Client: One phenylalanine stands out on this target, a trafficking protein particle complex subunit from Tubulinosematidae (possibly one domain of it). It sits close to the chain's C-terminal end, an aromatic ring that a binder could cover. Here are the two starting sequences.

Target: MIIQFFVVNKSGGLIYKYERSSNTPINKLLVLSSTIYSLCTMYDNLFPSQNSLDIKQAIRLNNKVITFYKSPSGVSFVFVATEPCYNIIKVVYQMYSNFVAKDPFYEVDMPIKNDLFNPEPFFNELL

Starting nanobody: QVQLVETGGGLVQAGGSLRLSCAASGRDFILYPIAWFRQAPGTEREFVALILGPDHTRYADSVKGRFVISRDNDKNMAYLQMNSLKSEDTAIYYCGAVYVGRYGPRRDPSTYSYWGQGTQVTVSS

Folding the sequences together gives this model.
């Protein structure tokens, strides 16, 4: 079950967010996403993935699993879930690559505004 | 745009096995959930199985434990392995595809944007 999902730019800025059931206040959500991003960055420094989707990166914290991927451009895709999300990341990264990274009107590191980047129906099917 | 072609249908005795294939053309196959539906004469299309990703599958109750859906994203293929076939499994089988970002219940045929032409499966007693 996916609880939260974040896309974080190379500077640690939150550019996309999803929460299954919560409506966390934005100031707390920014702190949470930045903290998780820092944790994922430290993990990658200790156990480098070299930006490979084939290298499985996950951090287990109590009854939650943080699964993450950092793209070559420094964009991080972070799932907070009850189980690892390795295959889910591949789908979401392909969606980002096609509809955000290749969009000539997208300004790098800005919040994602393309309606075709829409992973939520996929997440709802994973209930 | 995605084009789908089913193959592997045929005549098989009850208790036998058959493997259906769904070949997809088009880019970014990984972004398209694939489902199998079936239609017997005089009925509406009935949900059989769907695959969202390699570890995310759903089955109709009538086929659980007998059918296995899978996909190979490198080959743009989806498969339906049908075991322990019964006469009530006789139908035209269709594969359908839908963009992963589209809302709608995945067990409902109206959610799917792309369809193959179907392949006949006939189970003799």
């Amino acid at each position: 079950m996916i609880i939260q999902f974040f896309v974080v730019n190379k500077s640690g800025g939150l550019i996309y967010k999803y929460e299954r059931s919560s409506n966390t206040p934005i100031n707390k959500l920014l702190v949470l996403s930045s903290t998780i991003y820092s944790l994922c960055t430290m993990y990658d420094n200790l156990f480098p993935s070299q930006n490979s989707l084939d290298i499985k990166q996950a951090i287990r914290l109590n009854n939650k699993v943080i699964t993450f991927y950092k793209s070559p451009s420094g964009v991080s895709f972070v799932f907070v879930a009850t189980e690892p999300c390795y295959n889910i990341i591949k789908v979401v990264y392909q969606m980002y690559s096609n509809f955000v990274a290749k969009d000539p009107f997208y300004e790098v590191d800005m919040p994602i505004k393309n309606d075709l980047f829409n992973p939520e129906p996929f997440f709802n099917e994973l209930l | 745009q995605v084009q789908l072609v089913e193959t592997g249908g045929g005549l098989v005795q009850a208790g036998g096995s058959l493997r259906l294939s769904c070949a997809a053309s088009g880019r970014d196959f990984i972004l398209y959930p694939i489902a199998w539906f079936r239609q017997a004469p005089g009925t509406e299309r009935e949900f059989v199985a769907l695959i969202l990703g390699p570890d995310h599958t759903r089955y109709a109750d009538s086929v659980k434990g007998r059918f296995v859906i899978s996909r190979d994203n490198d080959k743009n293929m989806a498969y339906l392995q049908m075991n322990s076939l019964k006469s009530e499994d006789t139908a035209i089988y269709y594969c359908g595809a839908v963009y992963v970002g589209r809302y709608g219940p995945r067990r409902d045929p109206s959610t799917y944007s792309y369809w193959g032409q179907g392949t006949q499966v006939t189970v003799s007693s």

Client: What surrounds that phenylalanine, and how does the nanobody meet it?

Consultant: It is the target's F122. Near it lie a helix carrying N87, K90, V91, Q94, M95, N98 and F99, and a tail segment running from L116 to L127. The surface is largely greasy, with polar and charged spots such as N118 and E125. In the starting model, the binder's L52 in CDR2 and V100 in CDR3 both pack on F122. I30 and L31 in CDR1 lie against the helix, while Y99 and R58 reach the tail. Both chains are numbered straight along the sequence, not by an antibody scheme. The structures and the binding effects alike are computed, and no experiment has tested them.

Client: Take R58H+Y99K on the starting design. One substitution is in CDR2, the other in CDR3. How does the mutant fare?

Consultant: It is predicted to be strongly damaging, so the starting design remains the working design. Before the change, the R58 side chain hydrogen-bonds to the backbone of the target's E125. Y99 packs on the target's F99 and hydrogen-bonds to the backbone of L116. With H58 and K99, the model can no longer place the binder reliably. Lysine has no aromatic ring to set against F99, which may contribute, but the pair doesn't show which substitution does the harm.

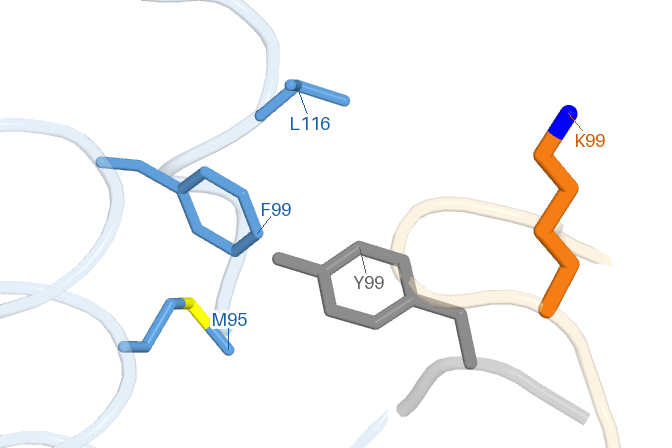
Close-up of Y99K laid over the earlier design's pose, old side chain gray, new one orange, with the target's M95, F99 and L116 in blue. These views use one predicted model apiece and draw its polar contacts as dashes; the description keeps to bonds found in a majority of the models.

Client: And R27Y+L52M? That puts a tyrosine at the start of CDR1 and swaps one greasy side chain for another in CDR2.

Consultant: Computed binding goes down steeply, and neither substitution is kept. R27 only grazes the target's N98, whereas L52 packs on F122 and E125. No trustworthy placement survives in the mutant. Methionine is nonpolar like leucine, so the contacts alone don't explain the size of the drop, and the two changes can't be separated here.

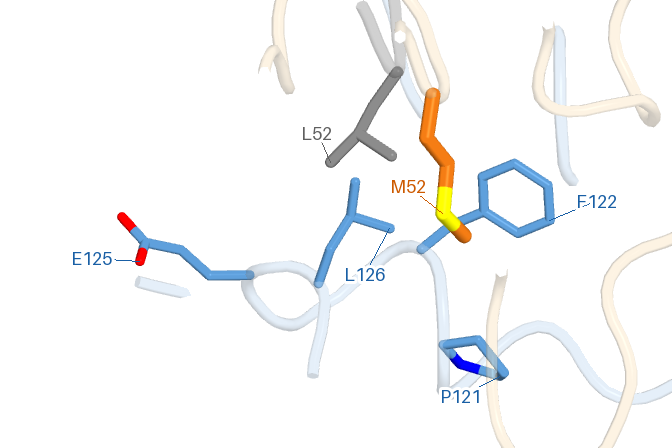
Close-up of L52M, with the target's P121, F122, E125 and L126 drawn.

Client: What about G53L+R102G? CDR2 gains a side chain where there was none, and CDR3 gives up a charged one.

Consultant: This mutant is predicted to be advantageous, by a plain margin, and it becomes the working design. G53 has no steady contact with the target; L53 packs on N87, F122 and L126. Position 102 touches P121 only lightly, as arginine or as glycine. Elsewhere, Y103 gains a hydrogen bond to N118, while P54 loses its packing on N87. A likely reason for the gain is the new greasy contact with F122 and L126, though R102G comes along and its share is unknown.

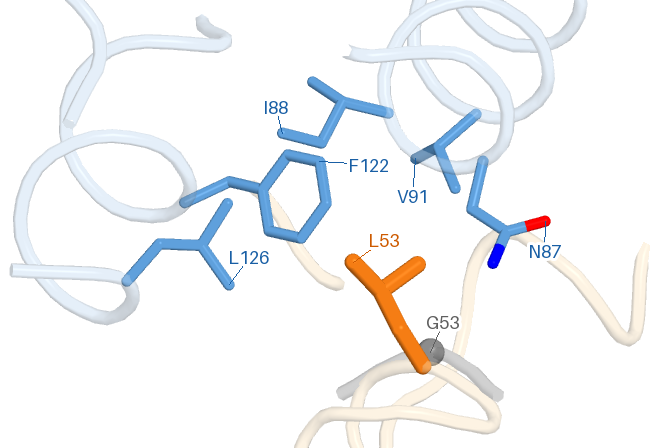
Close-up of G53L, with the target's N87, I88, V91, F122 and L126 drawn.

Client: On that working design, consider L52V+V100E: a slightly shorter greasy residue in CDR2 and a negative charge in CDR3.

Consultant: The pair is predicted to diminish binding severely, and the working design stands. L52 packs on F122 and E125, and V100 on V91 and F122. Both sets of contacts lose their reliable placement in the mutant. A charged glutamate is a poor match for the greasy V91 and F122, which is a plausible cause, but the shorter V52 could also contribute.

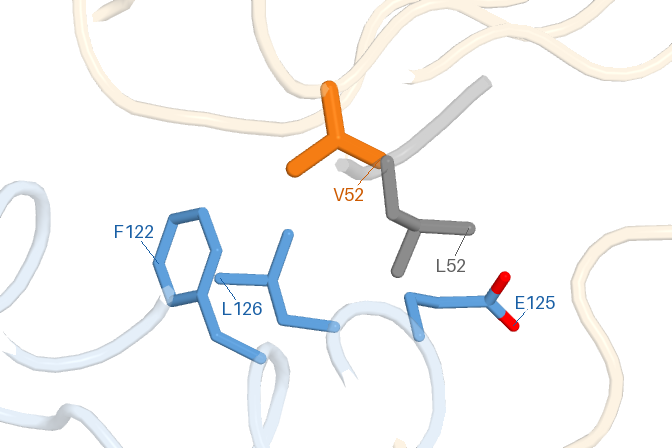
Close-up of L52V, with the target's F122, E125 and L126 drawn.

Client: Now L31E+L53Y, which changes a leucine in CDR1 and the newly introduced one in CDR2.

Consultant: Strongly damaging, according to the prediction; both leucines stay. L31 packs on V91, Q94 and M95 of the target's helix, and L53 on N87, F122 and L126. The mutant has no dependable pose. Glutamate brings charge to a position that faces V91 and M95, a probable problem. Whether Y53 would be acceptable by itself is left open.

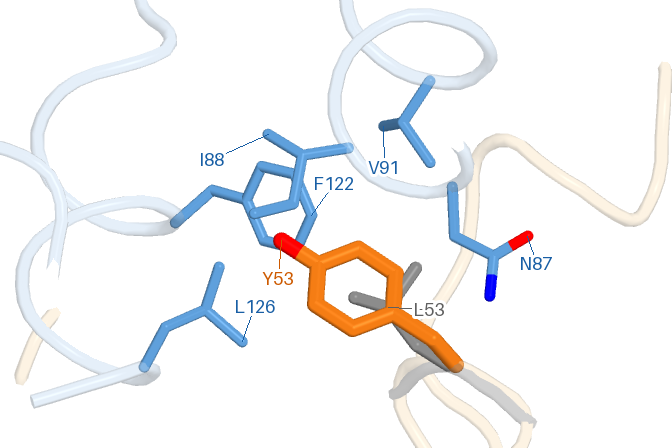
Close-up of L53Y laid over the earlier design's pose, with the target's N87, I88, V91, F122 and L126 drawn.

Client: Does L52M behave any differently as a single substitution on the working design?

Consultant: It is predicted to be tolerated, with computed binding about level, so L52 is retained. M52 packs on F122 and E125 just as L52 does, and D55 picks up a hydrogen bond to N87. Both side chains are nonpolar and similar in size, which fits the even result. This also casts some suspicion on R27Y in the earlier pair, although that pair was judged on a different background.

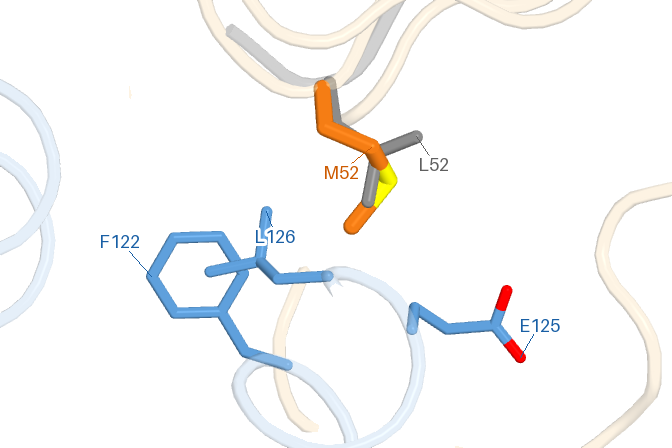
Close-up of L52M, with the target's F122, E125 and L126 drawn.

Client: How about I30V+G102T, a trimmed side chain in CDR1 and a small polar one in CDR3?

Consultant: No clear change in computed binding, and the working design keeps I30 and G102. I30 packs on K90, V91 and Q94, while V30 keeps only Q94. T102, like G102, just brushes P121. Around them, R58 gains a hydrogen bond to the backbone of L127, and Y103 exchanges its bond to N118 for one to E120. L53 loses its packing on L126. These gains and losses may roughly offset one another.

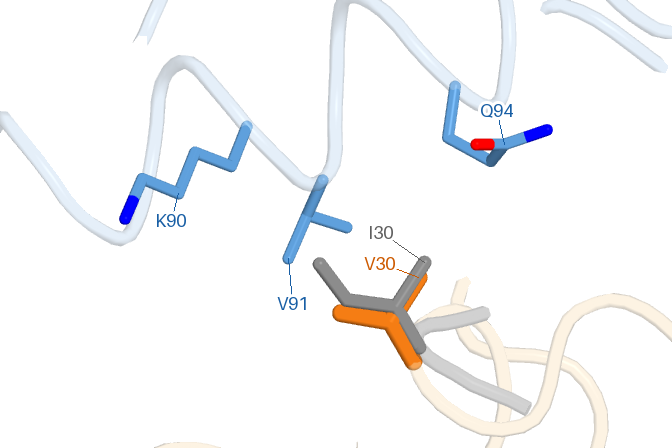
Close-up of I30V, with the target's K90, V91 and Q94 drawn.

Client: Y103W replaces one CDR3 aromatic with a larger one. What does that do?

Consultant: The substitution is predicted to be tolerated, neither helping nor hurting noticeably, and Y103 remains. The tyrosine packs on P121 and hydrogen-bonds to N118. The tryptophan packs on P121 and E120 without that bond, and L53 no longer reaches L126. Both residues are aromatic, so the packing on P121 can persist, which probably helps to keep the balance.

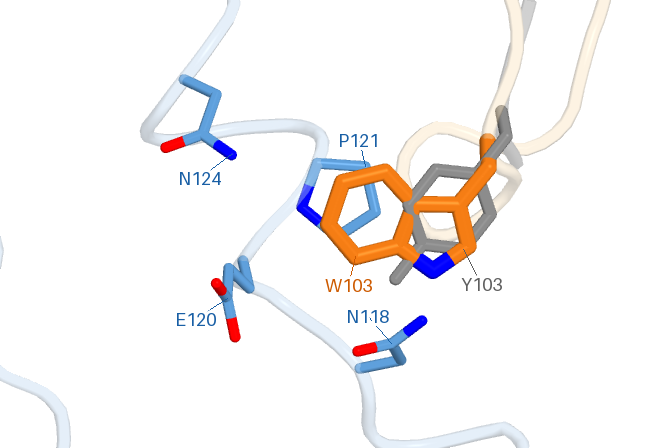
Close-up of Y103W, with the target's N118, E120, P121 and N124 drawn.

Client: P33N sits at the end of CDR1 and trades a rigid residue for a polar one. Is binding affected?

Consultant: It is predicted to boost binding plainly, so N33 enters the working design. The direct contacts say little about why: P33 has no steady one, and N33 only skims F122. The differences appear nearby, where L52 now also packs on L126 and the backbone of V100 hydrogen-bonds with the backbone of F122. Those may account for the gain, but how N33 would bring them about isn't clear.

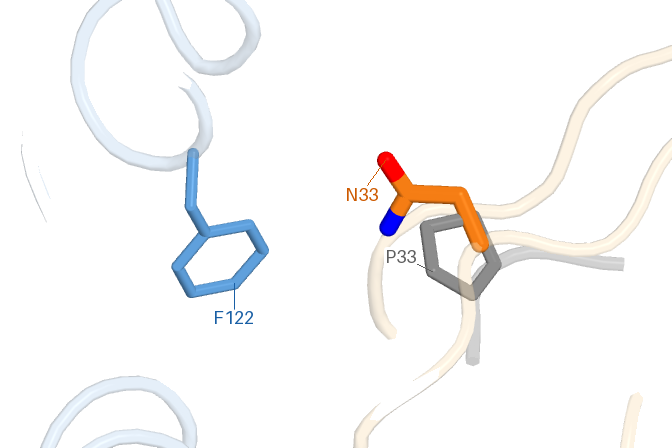
Close-up of P33N, with the target's F122 drawn.

Client: What happens with L31G, which removes the side chain at that CDR1 position?

Consultant: Computed binding falls sharply, and L31 stays. The leucine packs on V91, Q94 and M95; glycine has no side chain to do so, and the model loses its confident placement. Because this is a single substitution, the loss can be assigned to position 31. The natural inference is that the greasy contact with the helix matters.

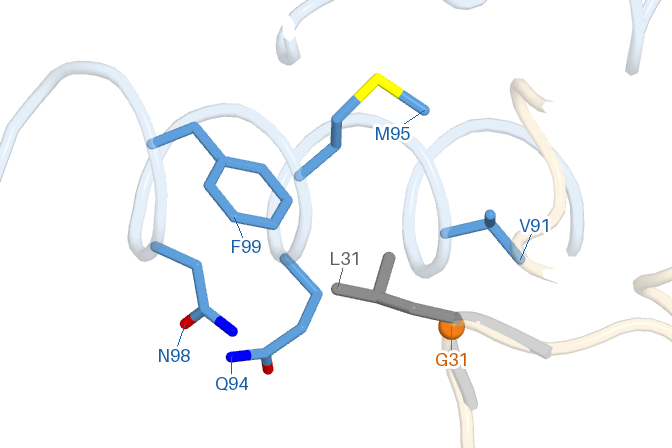
Close-up of L31G laid over the earlier design's pose, with the target's V91, Q94, M95, N98 and F99 drawn.

Client: And Y99E, a negative charge in place of the CDR3 tyrosine?

Consultant: Predicted to be severely damaging; the working design is unchanged. Y99 now packs on the target's M95 as well as F99, and its side chain hydrogen-bonds to the backbone of L116. With E99, no convincing pose remains. Glutamate is charged and lacks an aromatic ring, so it is probably ill suited to M95 and F99. The same reasoning fits K99, though that one was paired with R58H.

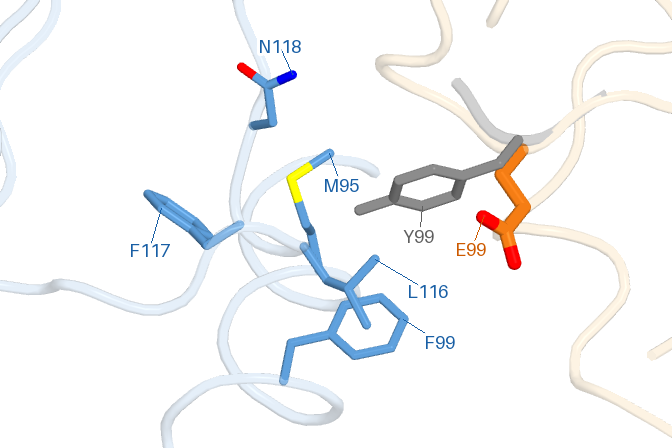
Close-up of Y99E laid over the earlier design's pose, with the target's M95, F99, L116, F117 and N118 drawn.

Client: Would R58I in CDR2 suit this greasy surface?

Consultant: The prediction is a large loss of binding, so R58 is kept. Its side chain hydrogen-bonds to the backbone of E125 and L127 and forms a salt bridge with E125. Isoleucine is uncharged and can't make either kind of contact, which likely explains why the modelled placement becomes unreliable. Greasy side chains don't suit every part of this site.

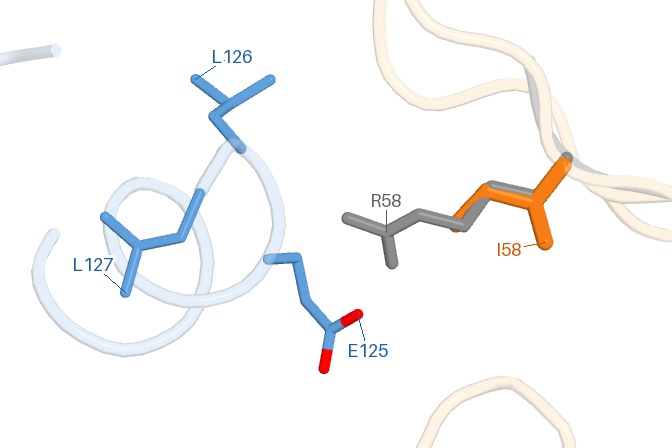
Close-up of R58I laid over the earlier design's pose, with the target's E125, L126 and L127 drawn.

Client: L31W+G104Y adds two large aromatics, one in CDR1 and one in CDR3. What is the effect?

Consultant: Binding is expected to drop heavily, and neither aromatic is carried forward. L31 packs on V91, Q94 and M95, while G104 makes only a faint contact with E125. The mutant has no credible pose. Both new side chains are much bulkier than the old ones, so crowding is a reasonable suspicion, but the pair leaves the culprit unidentified.

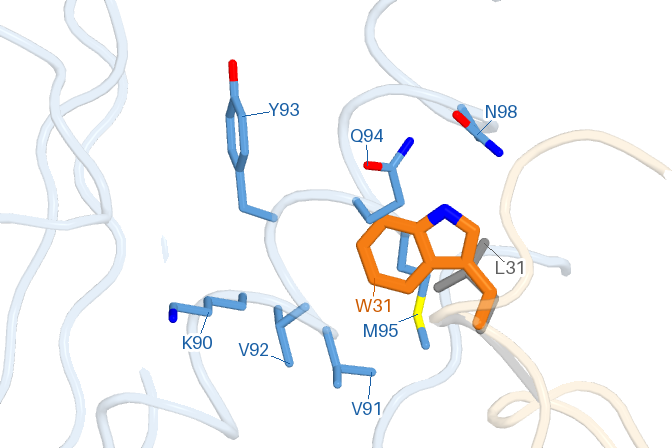
Close-up of L31W laid over the earlier design's pose, with the target's K90, V91, V92, Y93, Q94, M95 and N98 drawn.

Client: Then L52I+T57S, two conservative substitutions in CDR2?

Consultant: Advantageous, by a plain predicted margin, and both join the working design. L52 packs on E125 and L126; I52 packs on those two and F122. Position 57 has no steady contact before or after. The added contact with F122 is the likelier reason, though S57 can't be ruled out as a contributor.

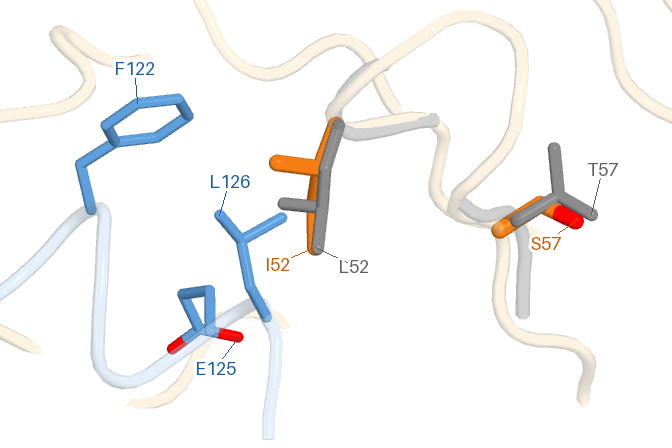
Close-up of L52I+T57S, with the target's F122, E125 and L126 drawn.

Client: And P105S, in CDR3?

Consultant: Computed binding holds steady, and P105 is retained. Neither proline nor serine has a steady contact with the target here, which is consistent with the flat result.

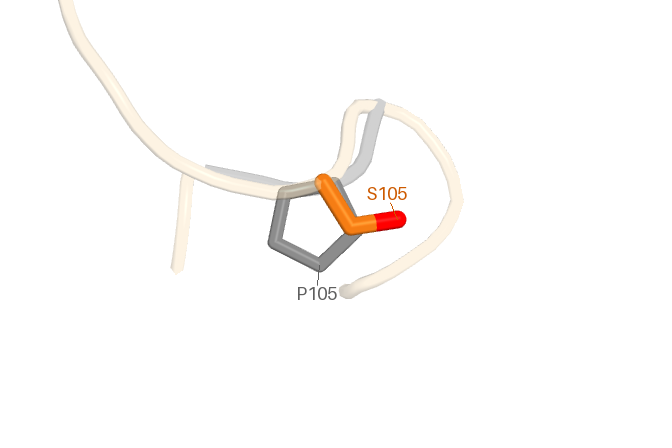
Close-up of P105S, with no target residue near enough to be drawn.

Client: So which design comes out best overall?

Consultant: The one carrying P33N, L52I, G53L, T57S and R102G, predicted to bind far better than the starting design.

Final design: QVQLVETGGGLVQAGGSLRLSCAASGRDFILYNIAWFRQAPGTEREFVALIILPDHSRYADSVKGRFVISRDNDKNMAYLQMNSLKSEDTAIYYCGAVYVGGYGPRRDPSTYSYWGQGTQVTVSS

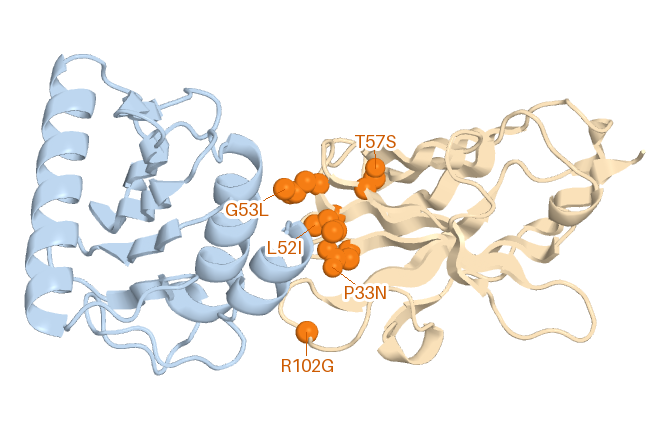
The whole final complex, target pale blue and binder pale orange, with the side chains that differ from the start shown as orange spheres.

Client: What does this target want from a binder?

Consultant: The predictions favor greasy side chains from CDR1 and CDR2. At 31, leucine is the one to keep: glycine alone is damaging, and glutamate and tryptophan fail in pairs. At 52, leucine, methionine and isoleucine all work, with isoleucine in the best design; valine is unresolved because it came with V100E. Leucine at 53 covers N87, F122 and L126, and arrives in a favorable pair. Position 30 appears more forgiving, since valine is tolerated alongside G102T.

The tail also needs specific polar contacts. R58 should stay an arginine to meet E125 and the nearby backbone. In CDR3, Y99 combines an aromatic ring with a hydrogen bond, and the charged replacements tried there do badly, glutamate on its own and lysine in a pair. Position 103 accepts tyrosine or tryptophan. V100 is best left greasy, with the caveat that glutamate was tried only in a pair.

What to avoid, then, is charge facing V91, M95, F99 or F122, and the loss of the arginine that meets E125. Bulky aromatics at 31 also call for caution. P33N is a reminder that a useful substitution may barely meet the target itself.